# An antibody Fv against a RelE/ParE family protein

The starting design was an antibody Fv modelled against a bacterial plasmid stabilization system protein of the RelE/ParE family. It sat across a helical stretch of the target, reaching onto nearby strands and loops. All structures and binding effects described here were predicted, not measured.

Target: MKQVVFHPLAEKELIDAAIYYEGQEPDLGEKYLAEVGQAVSFIAQYPEAGFIVRGSLRRLTLPKFPYYLLYRVLGNAQIRVLAVAHHKRRPKYWVDRE

Starting design: VH: EVQLVQSGPELKKPGASVKVSCKASGYTSTWDNMNWVRQAPGQGLEWMGWILTFPSKPTYADDFKGRFVFSLDTSVSTAYLQISSLKAEDTAVYYCERHVNESNWGQGTLVTVSS VL: DIQVTQSPSSLSASVGDRVTITCITSTDINSVINWYQQKPGKVPKLLISGSSNLQPGVPSRFSGSGSGTDFTLTISSLQPEDVATYYCLQATVTSATFGQGTKVEIK

Predicted structure:
Amino acid sequence: MKQVVFHPLAEKELIDAAIYYEGQEPDLGEKYLAEVGQAVSFIAQYPEAGFIVRGSLRRLTLPKFPYYLLYRVLGNAQIRVLAVAHHKRRPKYWVDRE
Amino acid sequence: EVQLVQSGPELKKPGASVKVSCKASGYTSTWDNMNWVRQAPGQGLEWMGWILTFPSKPTYADDFKGRFVFSLDTSVSTAYLQISSLKAEDTAVYYCERHVNESNWGQGTLVTVSS
Amino acid sequence: DIQVTQSPSSLSASVGDRVTITCITSTDINSVINWYQQKPGKVPKLLISGSSNLQPGVPSRFSGSGSGTDFTLTISSLQPEDVATYYCLQATVTSATFGQGTKVEIK
Repeated sequence: MKQVVFHPLAEKELIDAAIYYEGQEPDLGEKYLAEVGQAVSFIAQYPEAGFIVRGSLRRLTLPKFPYYLLYRVLGNAQIRVLAVAHHKRRPKYWVDRE
Repeated sequence: EVQLVQSGPELKKPGASVKVSCKASGYTSTWDNMNWVRQAPGQGLEWMGWILTFPSKPTYADDFKGRFVFSLDTSVSTAYLQISSLKAEDTAVYYCERHVNESNWGQGTLVTVSS
Repeated sequence: DIQVTQSPSSLSASVGDRVTITCITSTDINSVINWYQQKPGKVPKLLISGSSNLQPGVPSRFSGSGSGTDFTLTISSLQPEDVATYYCLQATVTSATFGQGTKVEIK
């Protein structure tokens, strides 16, 4: 897998969470971004690692932060991250993202 | 295509430090990482950890927390492994490895620590 | 850190034999298993990713299988050029661990 692209709303979720964590204590936002980066690198190498939600849609839970990556494996070896979602958000709040 | 070229062999005394470089040629992405792997003479492979390109944050395996430091200089596409307070048991080949498009390995750097 | 046990530590077989190497891994829901080959004096080479995905240019006599914690690398018909040490790796988002290695020799 060669390329990972974020949906604009997923990118906003990522940035907003990083800002929130950095406001809680110094360097916490950076730790969050590093864990997201590790997870993105992992799914780029192993797109089938995430739990199947339906069809090409998969989720991967972050180890230390209460978030998951929701992503789609596309036919041209591209991965699209549709959400960087807090575990406590309403289920499937992302259903209209493509 | 992508090549990783490591610095040459090092001969060091116990207590010294060493810095191994790994220069990547070719494209790197924001979500790239560089792995470090150790192989002592006649022994198996040990994953030491990795460093992400952004936010340039290292992660270390438990046995490599302390004297081992990963860093990047993205302006010259080079990753570094620094080992301080060298011990005889640090004698090994150190590999860099990259998982962007496929698994690519540096040629290895032999570090020998002897009195 | 995750635990990986590879067996056997060495084996000796004849050309044409079926060879099986086993990797027992930690239970982790977000993990993958890779298999590497290292020929004497060479750098490691990825053979199989994600338990069963054969890498480009790797002969079809190599295959990977398994699920849960039990994984297997199989060489269906051992060839002289397959003399090497083989490693499994369990990788997660935050860590990785190699098996101890299996040295394969020709009788």

HC and LC mark the binder's heavy and light chains, each numbered sequentially; residues without a chain label belong to the target.

HC Trp31 lay against Phe6, Gly37 and Val40, while HC Trp50, Leu52, Pro55 and Lys57 covered the helix between target Leu33 and Gln38. HC Thr59, Asn33 and His99 hydrogen-bonded to target Gln38, Ser41 and Gln45, respectively. LC Val32 and LC Val93 shared Phe42, LC Asn34 bonded to Tyr46, and LC Asn30 reached Leu60 and the Thr61 backbone.

## HC Thr59 to Val, LC Val93 to Ile

The modelled interaction got stronger, and this candidate became the template for further substitutions. In CDR-L3, isoleucine kept valine's contacts and extended to Leu60, plausibly burying more nonpolar surface. HC Val59 in CDR-H2 gave up the hydrogen bond to Gln38, while HC Asn101 gained one to the Met1 backbone. The two contributions could not be separated.

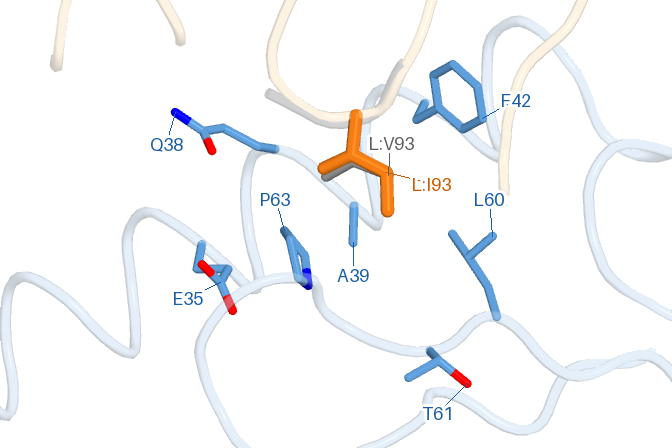
LC Val93 to Ile near target Phe42, Leu60 and Pro63, with the old side chain gray, the new one orange and target residues blue. Each close-up shows one of several predicted models, with close polar atoms joined by dashes; a bond that most other predictions lack is treated as absent in the text.

## LC Asn30 to Ile, LC Ile93 to Val

Predicted binding was about unchanged, so the template stayed. LC Ile30 in CDR-L1 still met Leu60, but its hydrocarbon side chain could not bond to the Thr61 backbone. LC Val93 fell short of Leu60. A new contact between HC Asp32 and Met1 may have offset these losses.

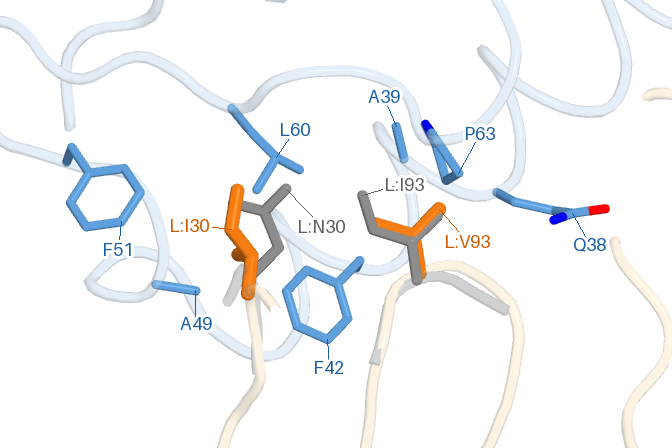
LC Ile93 to Val and LC Asn30 to Ile, with target Phe42, Ala49, Leu60 and Pro63.

## HC Phe54 to Val, HC Asn101 to Asp

This pair brought a predicted loss and was dropped. HC Asp101 in CDR-H3 kept the backbone bonds to Met1 and Lys2 and added a salt bridge to Lys2. HC Phe54 had only grazed Gly37, yet with valine there, HC Trp31, Leu52 and Pro55 all lost some packing. The ring may have supported those neighbours.

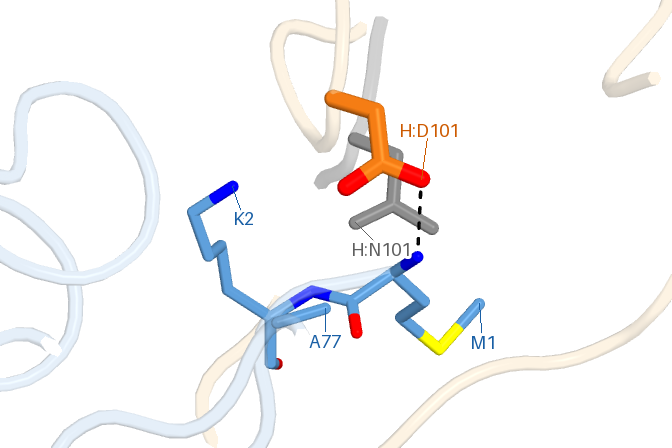
HC Asn101 to Asp beside target Met1 and Lys2.

## HC Pro55 to Ala, LC Thr92 to Pro

The predicted loss was large, and the template was retained. HC Pro55 had rested on Leu33 and Ala34, while LC Thr92 only brushed Phe42. The candidate could not be placed reliably, so its contacts were unknown. Proline restricts the backbone, and either removing or adding one could have reshaped a loop.

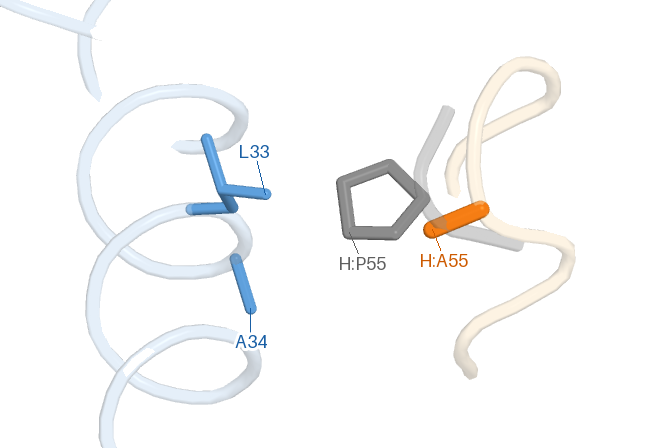
HC Pro55 to Ala near target Leu33 and Ala34, overlaid on the earlier design's pose.

## HC Lys57 to Tyr, LC Ser31 to Val

These substitutions gave a predicted gain and entered the template. HC Tyr57 in CDR-H2 lay on Ala34 as lysine had, perhaps covering that small side chain better with its flat ring. LC Ser31 had skimmed Phe42, whereas valine made no lasting contact. Elsewhere, HC His99 regained its hydrogen bond to Gln45.

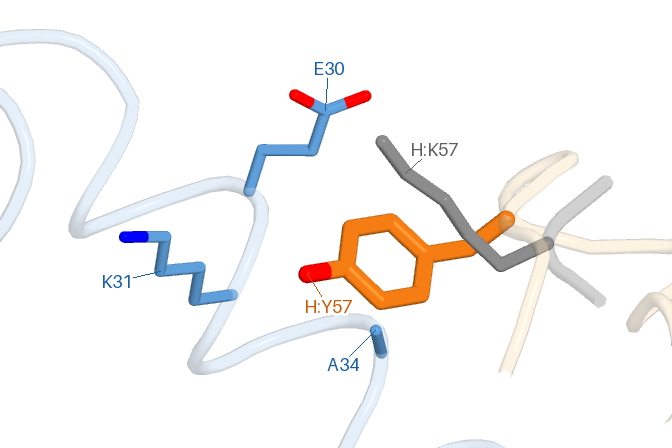
HC Lys57 to Tyr with target Glu30, Lys31 and Ala34.

## HC Asn33 to Thr, HC Tyr57 to Asn

The modelled interaction weakened, and neither change was kept. In CDR-H1, threonine bonded to Gln45 instead of Ser41, and HC His99 lost its own bond to Gln45. HC Asn57 still touched Ala34 but had less surface to offer than tyrosine.

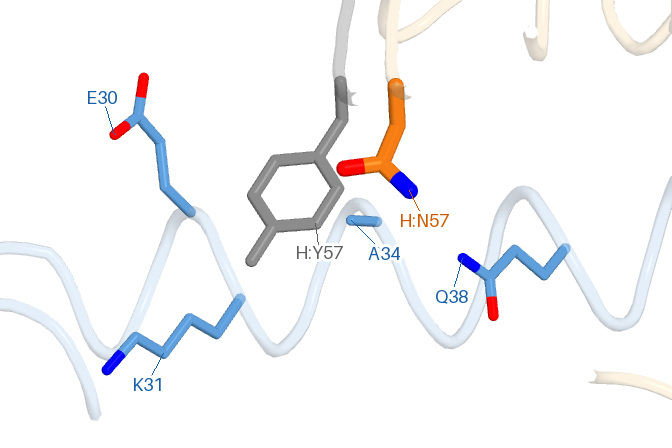
HC Tyr57 to Asn near target Glu30, Ala34 and Gln38.

## HC Trp31 to Ile, LC Ile93 to Arg

A large predicted loss ruled this candidate out, and no dependable binding arrangement emerged. Both original residues had covered largely nonpolar patches. Isoleucine probably could not span Phe6, Gly37 and Val40 as tryptophan did, and arginine would have brought charge against Phe42 and Leu60.

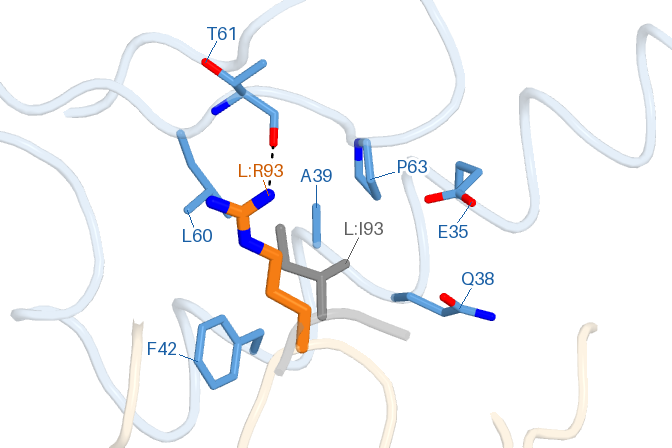
LC Ile93 to Arg with target Glu35, Phe42, Leu60 and Pro63.

## LC Gly50 to Gln, LC Ile93 to Met

The modelled interaction became much weaker, leaving the template in place. In CDR-L2, glutamine pressed on Tyr46, which glycine had scarcely reached, and bonded to the Glu48 backbone. However, the flexible LC Met93 lost Gln38, and HC His99 lost its Gln45 bond. The added bulk near Tyr46 may have disturbed the fit.

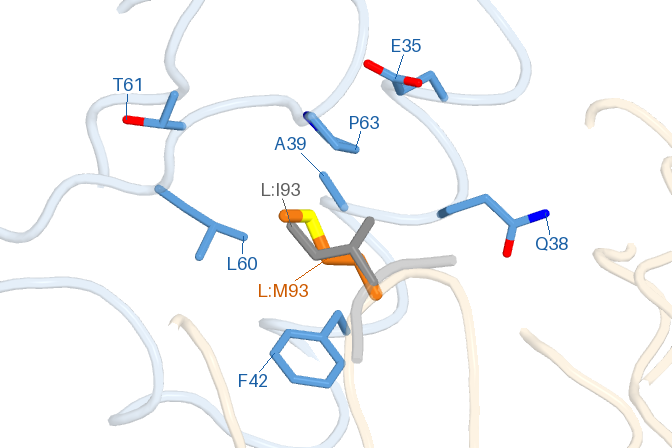
LC Ile93 to Met among target Gln38, Ala39, Phe42 and Leu60.

## HC Leu52 to Phe, LC Asn34 to Ser

This candidate was set aside after a predicted loss. HC Phe52 kept Gly37 and Gln38 but lost Ala34, suggesting that the ring fitted the helix less well. In CDR-L1, the shorter serine no longer hydrogen-bonded to Tyr46.

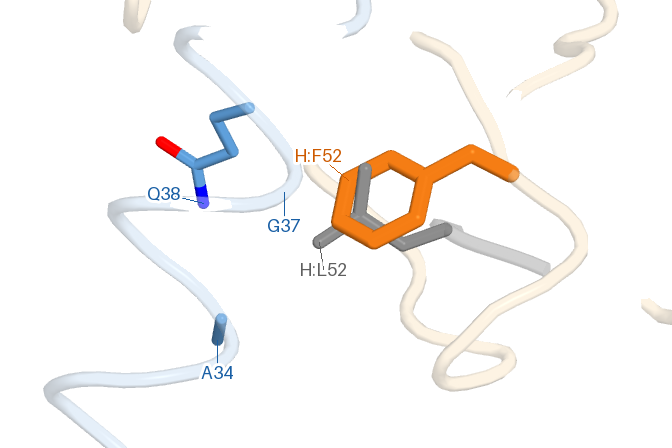
HC Leu52 to Phe against target Ala34, Gly37 and Gln38.

## HC Leu52 to Val, LC Gly50 to Asn

Predicted binding fell sharply, and the pair was discarded. Valine also lost Ala34, probably for lack of reach. LC Asn50 made only glancing contact with Glu48 and Ala49. These small changes did not explain the size of the loss, though glycine's compactness or backbone freedom may have mattered.

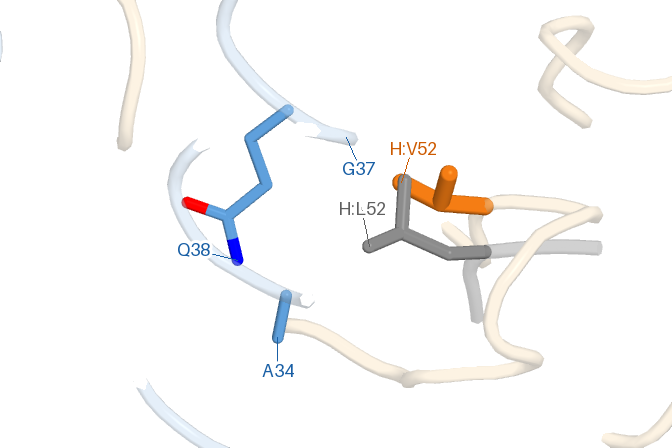
HC Leu52 to Val beside target Ala34, Gly37 and Gln38.

## LC Ala91 to Ser, LC Thr92 to Gln

The result was a large predicted loss, so the template stood. Within CDR-L3, serine met Tyr46 more closely than alanine had, and glutamine, like threonine, hardly reached Phe42. The contacts offered no clear cause; placing polar groups beside aromatic rings may have carried a desolvation cost.

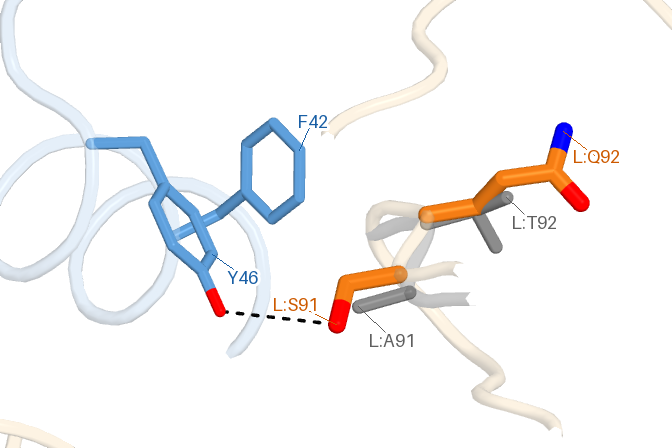
LC Ala91 to Ser and LC Thr92 to Gln, with target Phe42 and Tyr46.

## LC Gly50 to Thr, LC Ile93 to Val

The modelled interaction got weaker, and both changes were dropped. This time valine retained isoleucine's partners, including Leu60. Threonine stayed marginal to Tyr46, and HC His99 lost its Gln45 bond. Because LC Val93 had been tolerated in another pairing, replacing the glycine seemed the likelier cause.

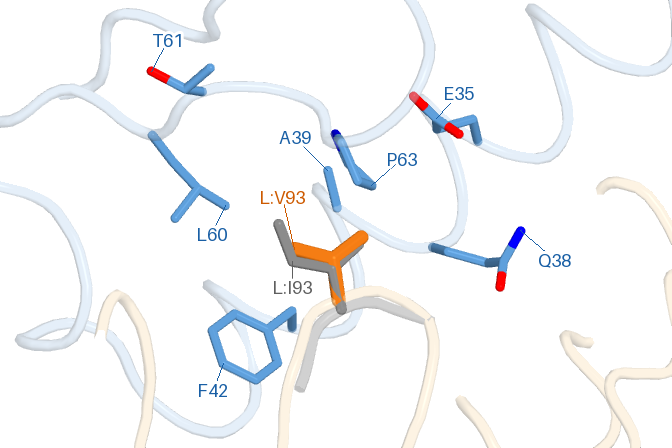
LC Ile93 to Val near target Gln38, Phe42, Leu60 and Pro63.

## HC Tyr57 to Gln, LC Thr92 to Ser

A predicted loss left the template unchanged. Glutamine maintained contact with Ala34, and serine remained peripheral to Phe42. The cost may have been indirect, since the heavy chain lost hydrogen bonds to Ser41 and Gln45 and contact with Leu33.

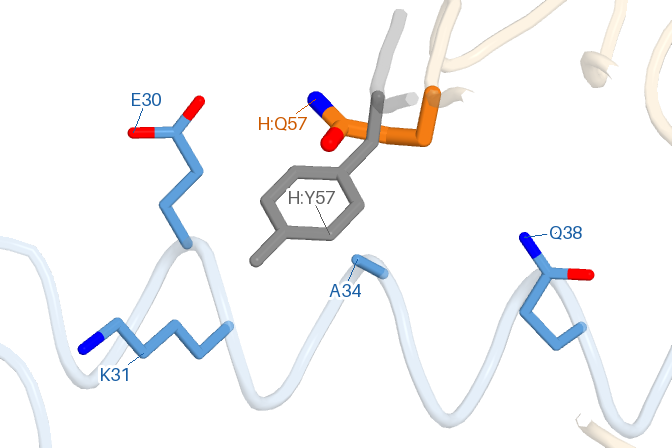
HC Tyr57 to Gln with target Glu30, Lys31, Ala34 and Gln38.

## HC Asn33 to Thr, HC Tyr57 to Glu

Binding was predicted to weaken, and the candidate went no further. HC Thr33 lost the Ser41 bond and formed none to Gln45. Glutamate still lay on Ala34, but replaced a ring with a negative charge near Glu30, a possible source of repulsion.

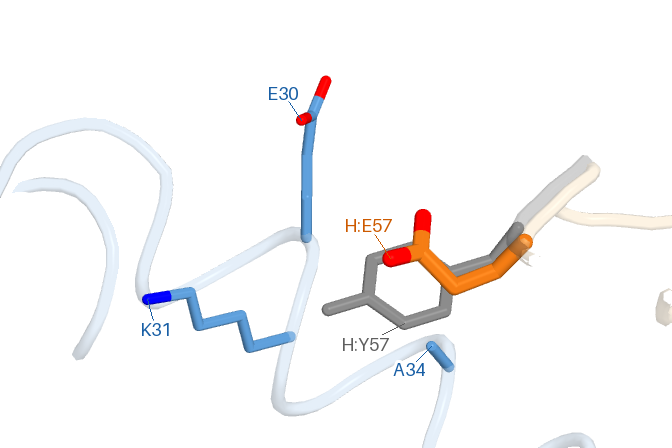
HC Tyr57 to Glu near target Glu30, Lys31 and Ala34.

## HC His99 to Phe, LC Ala91 to Val

The modelled interaction strengthened, making this the new template. LC Val91 settled against Phe42 and Tyr46, which alanine had only skimmed, plausibly filling nonpolar space. In CDR-H3, phenylalanine stayed against Gln45 without histidine's hydrogen bond, so that bond appeared dispensable here. LC Thr94 also picked up Gln38, while HC Leu52 lost Gly37.

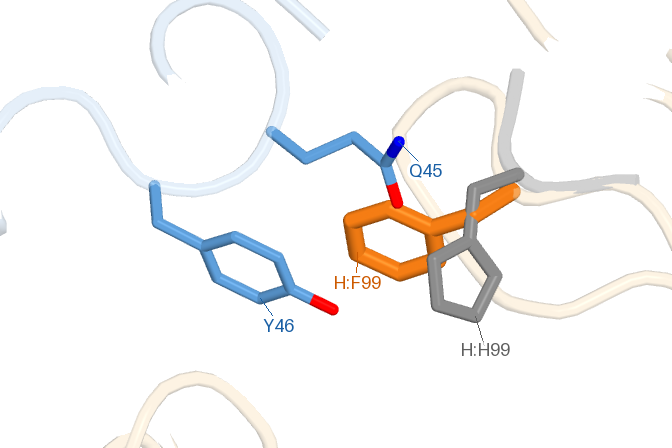
HC His99 to Phe beside target Gln45 and Tyr46.

## HC Asn33 to Arg, HC Val59 to Thr

Predicted binding held roughly level, and the template was kept. Arginine lay against and bonded to Ser41, which asparagine by now only grazed, and threonine restored the Gln38 bond. Packing lost elsewhere, at Met1, Glu30 and Gln38, may have cancelled any benefit.

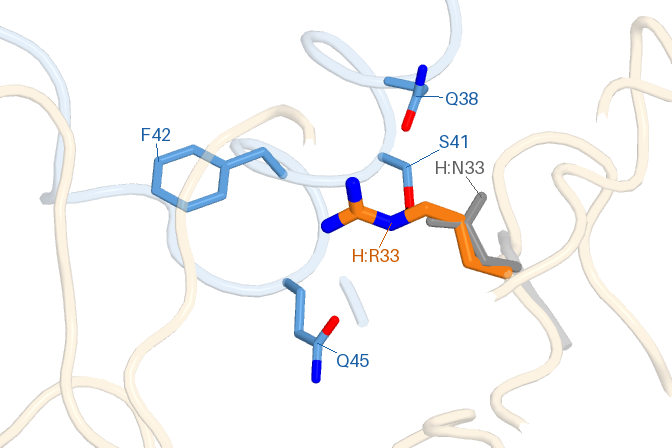
HC Asn33 to Arg with target Gln38, Ser41, Phe42 and Gln45.

## HC Leu52 to Ile, HC Val59 to Thr

There was no clear predicted change, so neither substitution was adopted. Isoleucine held Ala34 and Gln38 and recovered Gly37, while threonine again bonded to Gln38. HC Asp32 lost Met1 and LC Thr94 lost Gln38, suggesting an even trade.

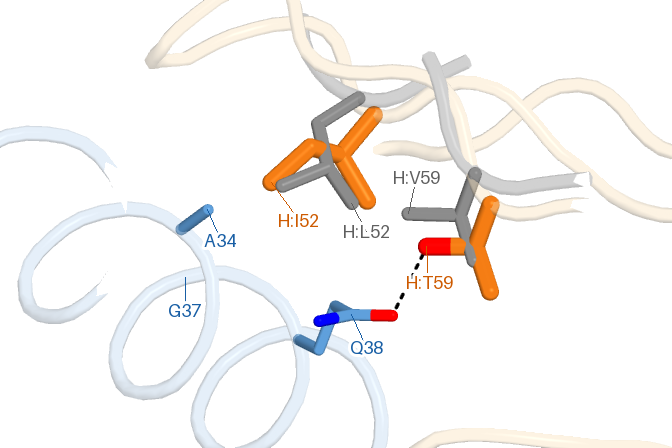
HC Leu52 to Ile and HC Val59 to Thr, with target Ala34, Gly37 and Gln38.

## The final design and what the target favors

The best design was the template formed by HC His99 to Phe and LC Ala91 to Val. It also carried HC Lys57 to Tyr, HC Thr59 to Val, LC Ser31 to Val and LC Val93 to Ile. Its interface was confidently modelled, with a large predicted gain over the start.

Final design: VH: EVQLVQSGPELKKPGASVKVSCKASGYTSTWDNMNWVRQAPGQGLEWMGWILTFPSYPVYADDFKGRFVFSLDTSVSTAYLQISSLKAEDTAVYYCERFVNESNWGQGTLVTVSS VL: DIQVTQSPSSLSASVGDRVTITCITSTDINVVINWYQQKPGKVPKLLISGSSNLQPGVPSRFSGSGSGTDFTLTISSLQPEDVATYYCLQVTITSATFGQGTKVEIK

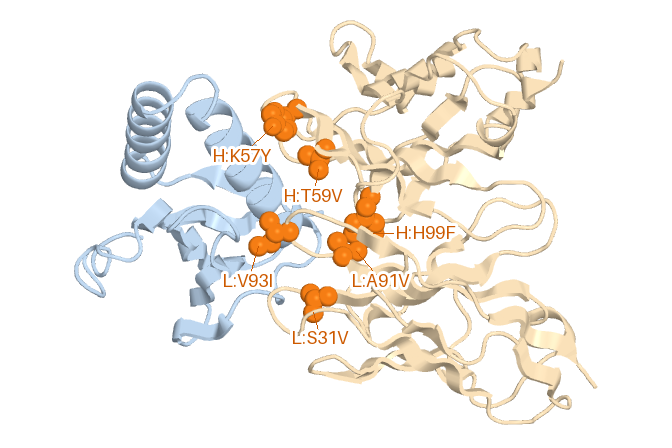
The final complex, with the target pale blue, the binder pale orange and side chains that differ from the start as orange spheres.

Because substitutions came in pairs, preferences at single positions remained inferences. The predictions favored branched nonpolar side chains at LC 32, 91 and 93 over the patch formed by Phe42, Tyr46, Leu60 and Pro63, with LC Asn34 bonding to Tyr46. Along the helix, they favored aromatic rings at HC 31, 57 and 99, proline at HC 55, and leucine or isoleucine at HC 52 to reach Ala34. HC Trp50 held Gln38 but was never varied.

The changes to avoid, on these predictions, were replacing LC Gly50 or LC Thr92, shrinking HC Trp31 or HC Phe54, exchanging HC Tyr57 for a smaller polar residue, and putting polarity or charge at LC 91 or 93. Overall, the models favored close nonpolar fit over extra hydrogen bonds or salt bridges.